# Replacements in a minibinder against an NAD(P)-dependent oxidoreductase

The target was an NAD(P)-dependent oxidoreductase from Candidatus Bathyarchaeota archaeon.

Target sequence, possibly a single domain: MTKLGILGLGKMGSAFALNLLLKGHEVHVYNRSKERLRELVAKGAIAHPSPYELGKSVDVVVTSLTDQDVVEIIVMGKDGALHGMKRGALWIEMSTIDPDASHQASKQRSQGSIGLMPQS

Starting minibinder sequence: MRLRVSGPDGVMWLDVFEDKDGNVHIVDVTDPKNPVTLRILTKEDLKRNPEDEEGMLIKMKKIALVVIGAFQ

All structures were modeled, and the effects on binding are estimates that have not been tested experimentally.

## S6T and E51D

The design carrying S6T and E51D was predicted to be a weaker binder than the starting sequence. In the binder's first strand, Thr6 kept the backbone hydrogen bonding and packing that Ser6 had with target Trp91. Binder loop position 51 had no lasting target contact as either glutamate or aspartate. The binder sat differently on the target, which these contacts did not explain. The starting sequence remained the working design.

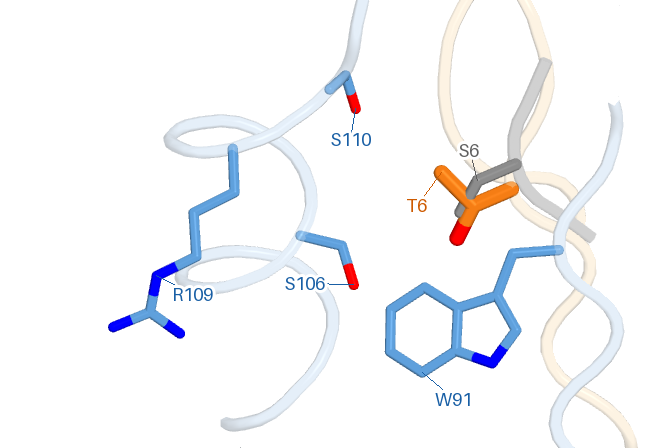
S6T with the old side chain in gray, the new one in orange, and target Trp91, Ser106, Arg109 and Ser110 in blue. Each close-up shows one of several predicted models, with close polar atoms joined by dashes; the text follows the consensus of the predictions, so the two can differ.

## L3A, G7W and V66T

Together, L3A, G7W and V66T were predicted to be strongly deleterious. Binder Leu3 had rested against target Ile92 and Met94, and Val66, in the binder's second helix, against target Phe16, Val62 and Ile92. Binder Gly7 had only grazed target Ala89 and Leu90. The new design could not be placed reliably. Shortening one nonpolar side chain and making another polar may have weakened a shared hydrophobic patch, although the bulky tryptophan could also have strained its loop.

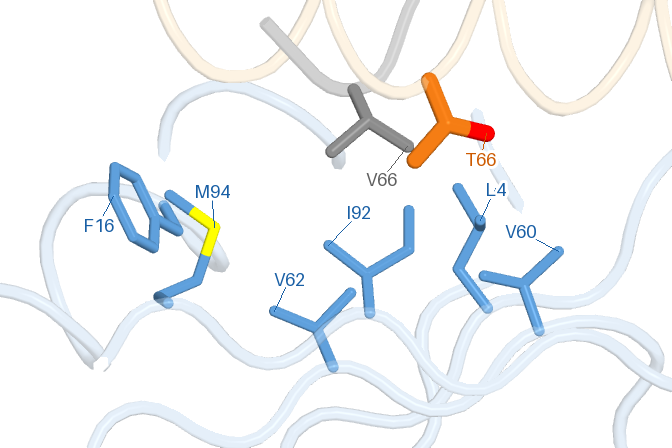
V66T among target Leu4, Phe16, Val60, Val62, Ile92 and Met94.

## R4E and L65M

The replacements R4E and L65M were predicted to destabilize the complex. In the working design, Arg4 paired through its backbone with target Glu93, and helical Leu65 lay against target His25. No dependable arrangement emerged afterward. Glutamate can form the same backbone bonds as arginine, but its charge might have been unwelcome beside target Glu93. Any such effect could not be separated from that of the more flexible methionine.

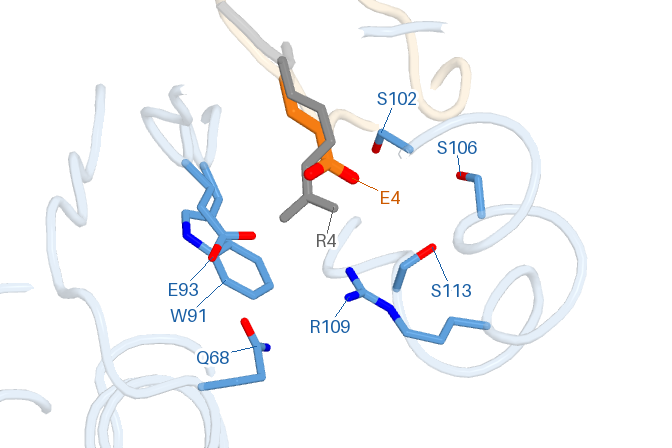
R4E with nearby target residues, including Trp91, Glu93 and Arg109.

## K59A, V66K and G69E

With K59A, V66K and G69E in its second helix, the design was much less likely to bind, by the model. Binder Lys59 had touched target Leu90, binder Val66 had occupied the hydrophobic patch, and the backbone of binder Gly69 had hydrogen-bonded to target Asn19. The new contacts were uncertain. Burying a lysine among nonpolar side chains was a plausible cost, though either other replacement could have contributed.

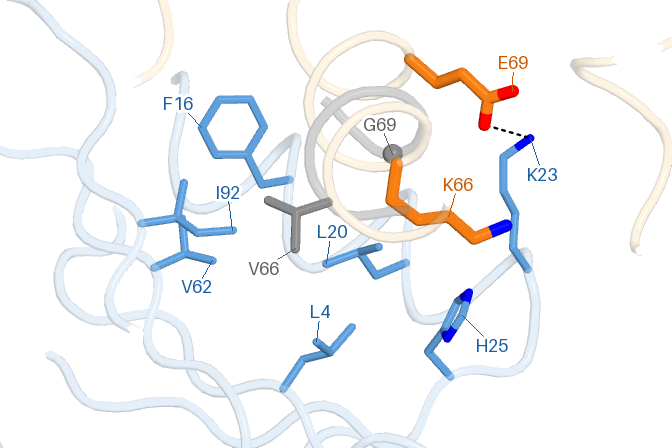
V66K and G69E near target Phe16, Leu20, Lys23, Val62 and Ile92.

## G7P, V11A and A70K

Combining G7P, V11A and A70K was predicted to be highly damaging. Binder Gly7 had been at the edge of the interface, Val11 in the second strand had no regular target partner, and helical Ala70 had nestled against target Phe16. The model found no convincing fit for this design. A long, charged lysine may have been hard to accommodate at the aromatic ring, while proline may have restricted the loop after the first strand.

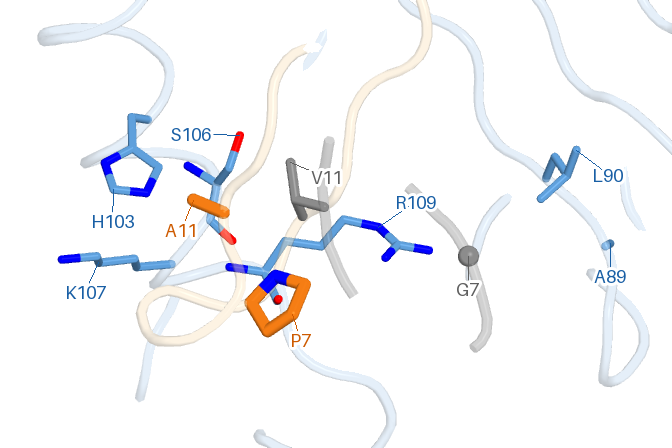
G7P and V11A superimposed on the earlier design's placement, near target Ala89, Leu90, His103 and Ser106.

## R2D, K62I and A70I

A much weaker binder was expected from R2D, K62I and A70I. Binder Arg2 had brushed target Glu93, Met94 and Ser95, while binder Lys62 had lain along target Thr2 and Val60. The altered complex was too uncertain to interpret. Added hydrophobicity was evidently not enough in this combination, and a branched isoleucine might have crowded target Phe16 where alanine had fitted.

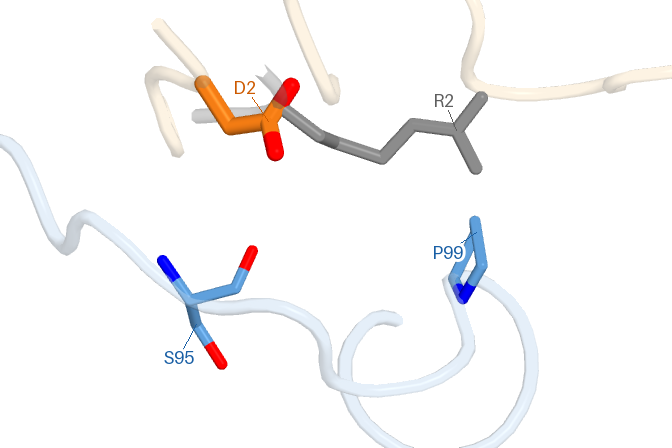
R2D overlaid on the earlier design's placement, beside target Ser95 and Pro99.

## L65N and V66I

The neighboring replacements L65N and V66I were predicted to be deleterious. These binder helix positions had met target His25 and the patch around target Phe16, respectively, but their new contacts could not be established. Asparagine offered less nonpolar surface than leucine, and isoleucine needed more room than valine. Either could have disturbed the seating of the helix.

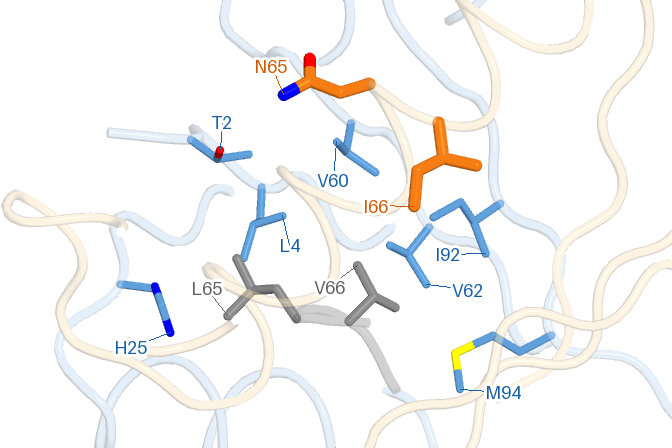
V66I and L65N mapped onto the earlier complex, with target Leu4, His25, Val62 and Ile92.

## R4Y, P8S and V66L

By the model, R4Y, P8S and V66L made the design less likely to bind. Binder Arg4 had paired with target Glu93, binder Pro8 had leaned on target Gly88, and binder Val66 had faced the hydrophobic patch. No trustworthy binding arrangement followed. Serine may have loosened the loop, or leucine may have had the wrong shape for the patch. The tyrosine's share was unknown.

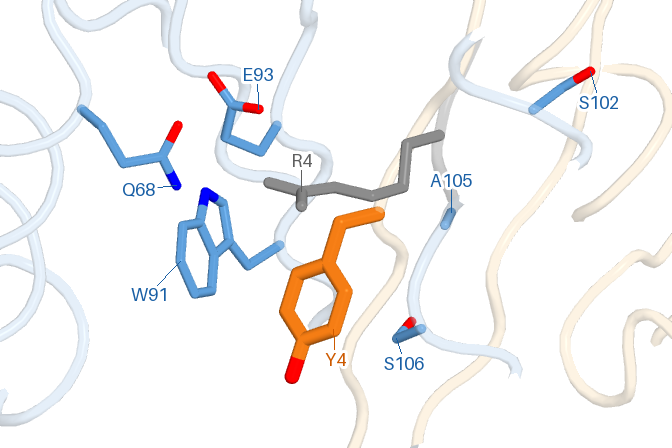
R4Y near target Gln68, Trp91, Glu93 and Ser102.

## R4A, L65W and V66I

R4A, L65W and V66I were predicted to destabilize the complex severely. The original binder residues had engaged target Glu93, His25 and the hydrophobic patch, respectively, whereas the new design had no well-defined position. Alanine removed a positive charge near the target glutamate, and both helix replacements added bulk. Crowding under the helix was therefore one possible explanation.

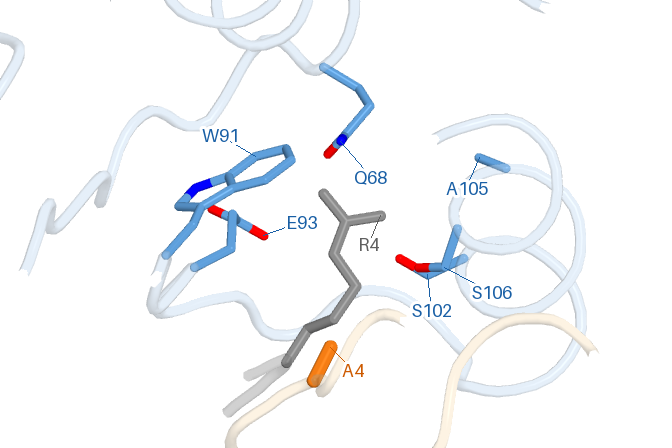
R4A superimposed on the earlier complex, near target Gln68, Trp91, Glu93 and Ser102.

## A70N and Q72W

The design with A70N and Q72W was expected to be a weaker binder. Binder Ala70 had contacted target Phe16, and the binder's terminal Gln72 had rested beside target Asn19 and Lys23. Although the new interface could not be resolved, the replacements suggested a mismatch, with a polar amide facing an aromatic ring and a large aromatic group facing polar residues.

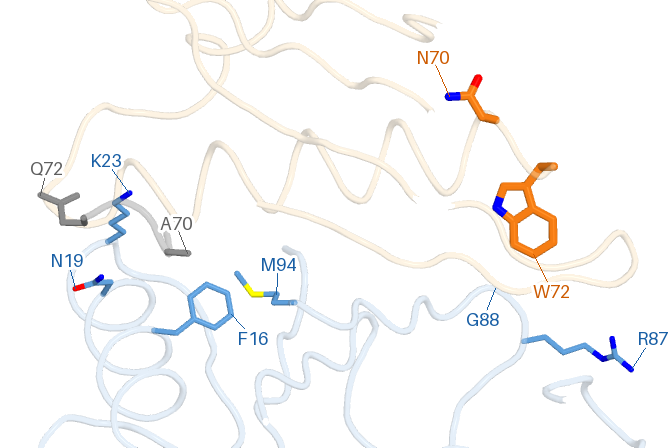
Q72W and A70N overlaid on the earlier complex, with target Phe16, Asn19, Lys23 and Met94.

## L65Y and Q72L

Introducing L65Y and Q72L was predicted to be very damaging. Binder Leu65 had adjoined target His25, and binder Gln72 had met target Asn19 and Lys23. The model did not settle on a reliable replacement for that arrangement. Tyrosine, like tryptophan before it, may have been too large at position 65, but neither was tested alone.

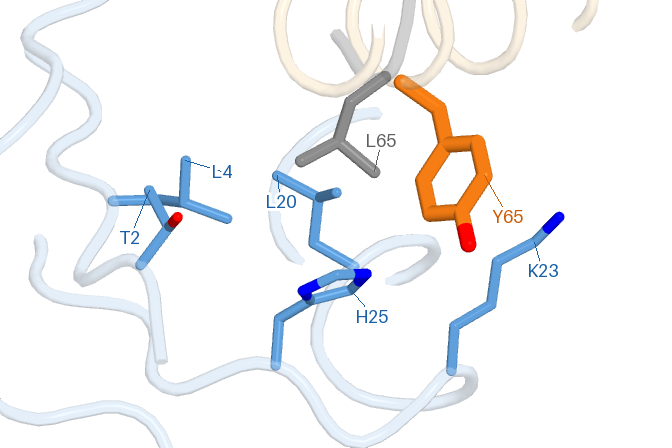
L65Y among target Thr2, Leu4, Leu20, Lys23 and His25.

## M1Y, L3I and G69N

The predicted effect of M1Y, L3I and G69N was deleterious. Binder Met1 and Leu3 had both covered target Met94, with the leucine also reaching target Ile92. Binder Gly69 had bonded through its backbone to target Asn19. Where the new side chains lay was unclear. Reshaping the strand's nonpolar face may have spoiled its fit, or adding a side chain at position 69 may have held the helix away.

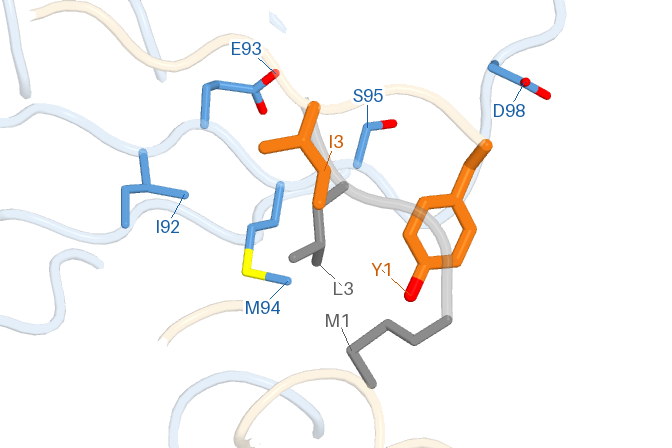
L3I and M1Y alongside target Ile92, Glu93, Met94, Ser95 and Asp98.

## R2K, K59A and K62L

Relative to the working design, still the starting sequence, R2K, K59A and K62L were predicted to destabilize the complex. Binder Arg2 had made only glancing contact, while the binder lysines had touched target Leu90, Thr2 and Val60. No new contacts could be assigned with confidence. Lysine combines a long nonpolar stem with a charged tip, which may have suited this rim better than alanine or leucine did.

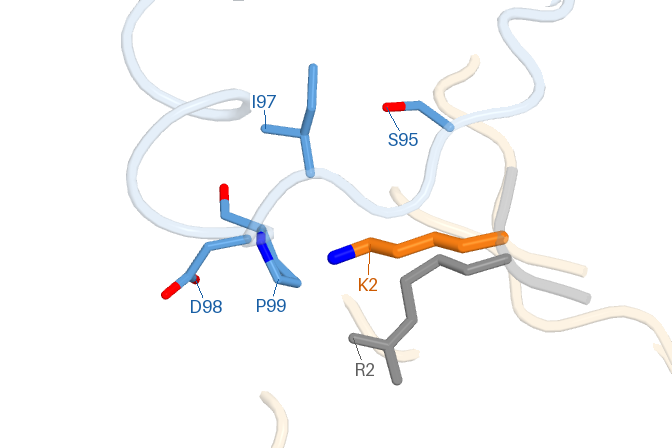
R2K mapped onto the earlier complex, beside target Ser95, Ile97, Asp98 and Pro99.

## S6T, E18K and E51D

Together, S6T, E18K and E51D were predicted to be strongly beneficial, and this became the working design. Binder Thr6 preserved the pairing with target Trp91. Unlike Glu51, binder Asp51 settled against target Met1 and Thr2, hydrogen-bonding to the threonine's backbone and side chain.

Elsewhere, binder Arg4 gained packing against target Glu93, binder Asn49 reached target His25, and binder Lys62 hydrogen-bonded to the backbone of target Gly88. Contact was lost between binder Met1 and target Met94, and between binder Val66 and target Val62.

Only E18K distinguished this design from the earlier S6T and E51D pair, so it made the difference in that background. Yet position 18, in the binder's second strand, had no persistent target contact before or after. An indirect effect of the charge reversal was possible, but the contacts did not reveal a mechanism.

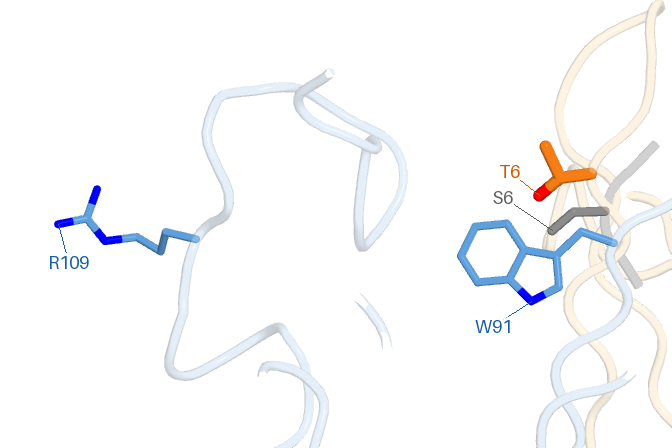
S6T beside target Trp91 and Arg109.

## K62G and I68V

Adding K62G and I68V gave a design expected to be a far weaker binder, and neither was kept. Binder Lys62 had lain against target Val60 and Leu90 while bonding to target Gly88, and binder Ile68 had touched target Lys23. Neither smaller residue maintained contact. The binder shifted, and its Asn49 left target His25. Lost side-chain reach probably mattered, and glycine may also have weakened the helix.

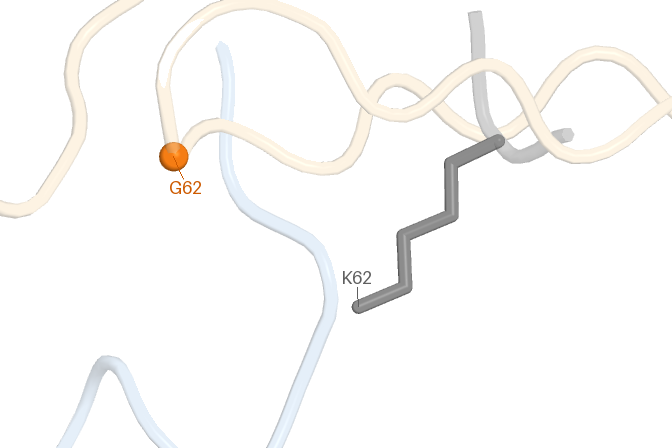
K62G with the earlier binder superimposed on the new placement, and no target residue near enough to be drawn.

## L57P and I58E

The pair L57P and I58E was predicted to be advantageous and was carried into the working design. These positions, where a loop entered the binder's second helix, had no sustained target contact in either design. At the helix's far end, however, the backbone of binder Ile68 gained hydrogen bonding to target Lys23, and that of binder Phe71 to target Asn19 and Lys23. Proline and glutamate both tend to suit the start of a helix, so they may have helped position it, although their contributions were not separated.

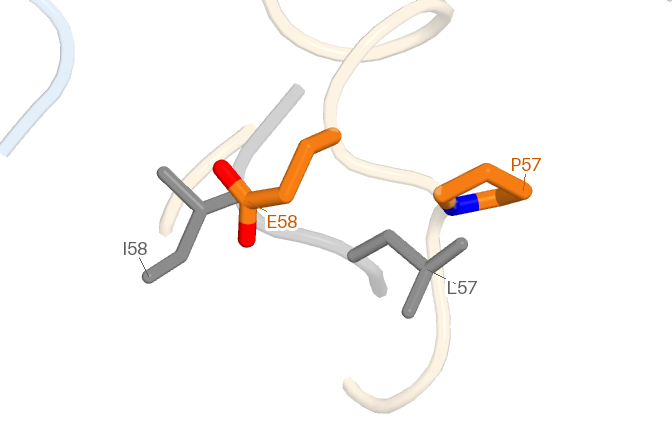
L57P and I58E, with no target residue close enough to appear.

## V11I and L65A

With V11I and L65A, the design was less likely to bind, by the model, and the working design stayed unchanged. Binder Val11 had skimmed target Ser106, whereas Ile11 had no consistent partner. Binder Leu65 had spanned target Thr2, Leu4 and His25, of which alanine reached only Leu4. Binder Asn49 also lost target His25, and binder Ile68 lost its backbone bonds to target Asn19 and Lys23. Reduced packing at position 65 seemed the likelier cause, though it was not isolated.

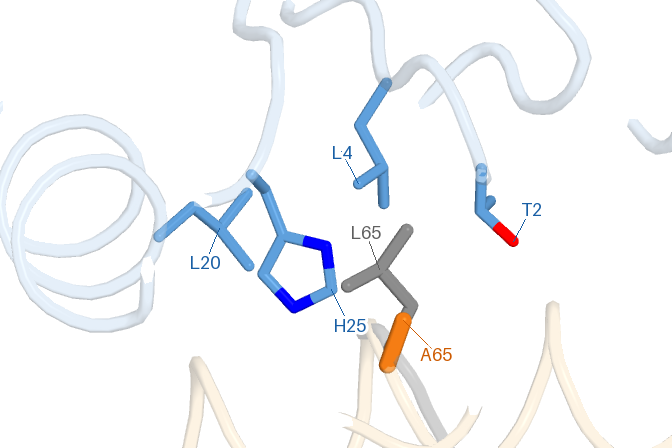
L65A with target Thr2, Leu4, Leu20 and His25.

## S6T, E18K, E51D, L57P and I58E combined

The best design overall carried these five replacements. It was expected to be a much stronger binder than the starting sequence, and its interface was modeled with confidence.

Final sequence: MRLRVTGPDGVMWLDVFKDKDGNVHIVDVTDPKNPVTLRILTKEDLKRNPDDEEGMPEKMKKIALVVIGAFQ

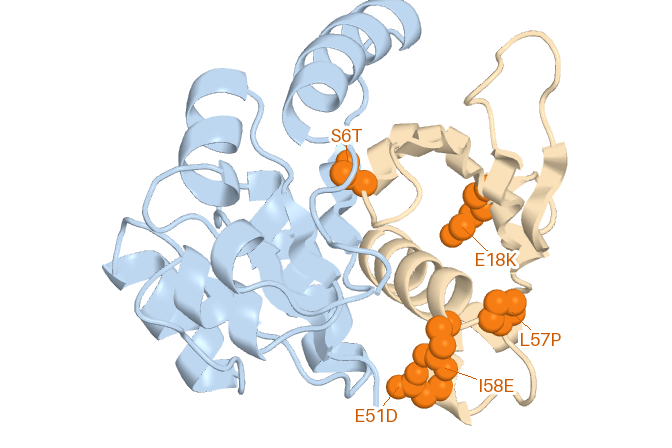
The whole final complex, with the target in pale blue, the binder in pale orange, and side chains differing from the start as orange spheres.

## What the predictions favored

The predictions favored a binder strand paired with the target strand, and a helix covering the adjacent hydrophobic patch. Binder Arg2, Arg4 and Thr6 supplied backbone bonds to target Ser95, Glu93 and Trp91. The binder's nonpolar Leu3 and Val5 covered target Leu90, Ile92 and Met94.

On the binder helix, the favored residues were long, charged lysines at 59 and 62, leucine at 65, compact valine at 66, and small Gly69 and Ala70 near target Asn19 and Phe16. Backbone groups at the helix's end bonded to target Asn19 and Lys23, while binder Asp51 gave target Thr2 a short polar partner. Away from the interface, binder Lys18 was favored alongside Thr6 and Asp51, as was the Pro57 and Glu58 pair.

Changes to avoid were inferred from combined replacements, so each remained tentative. In the binder, they included shortening Leu3, replacing Arg4 or Lys62, making position 65 aromatic, polar or small, making position 66 polar or larger, and enlarging positions 69 or 70.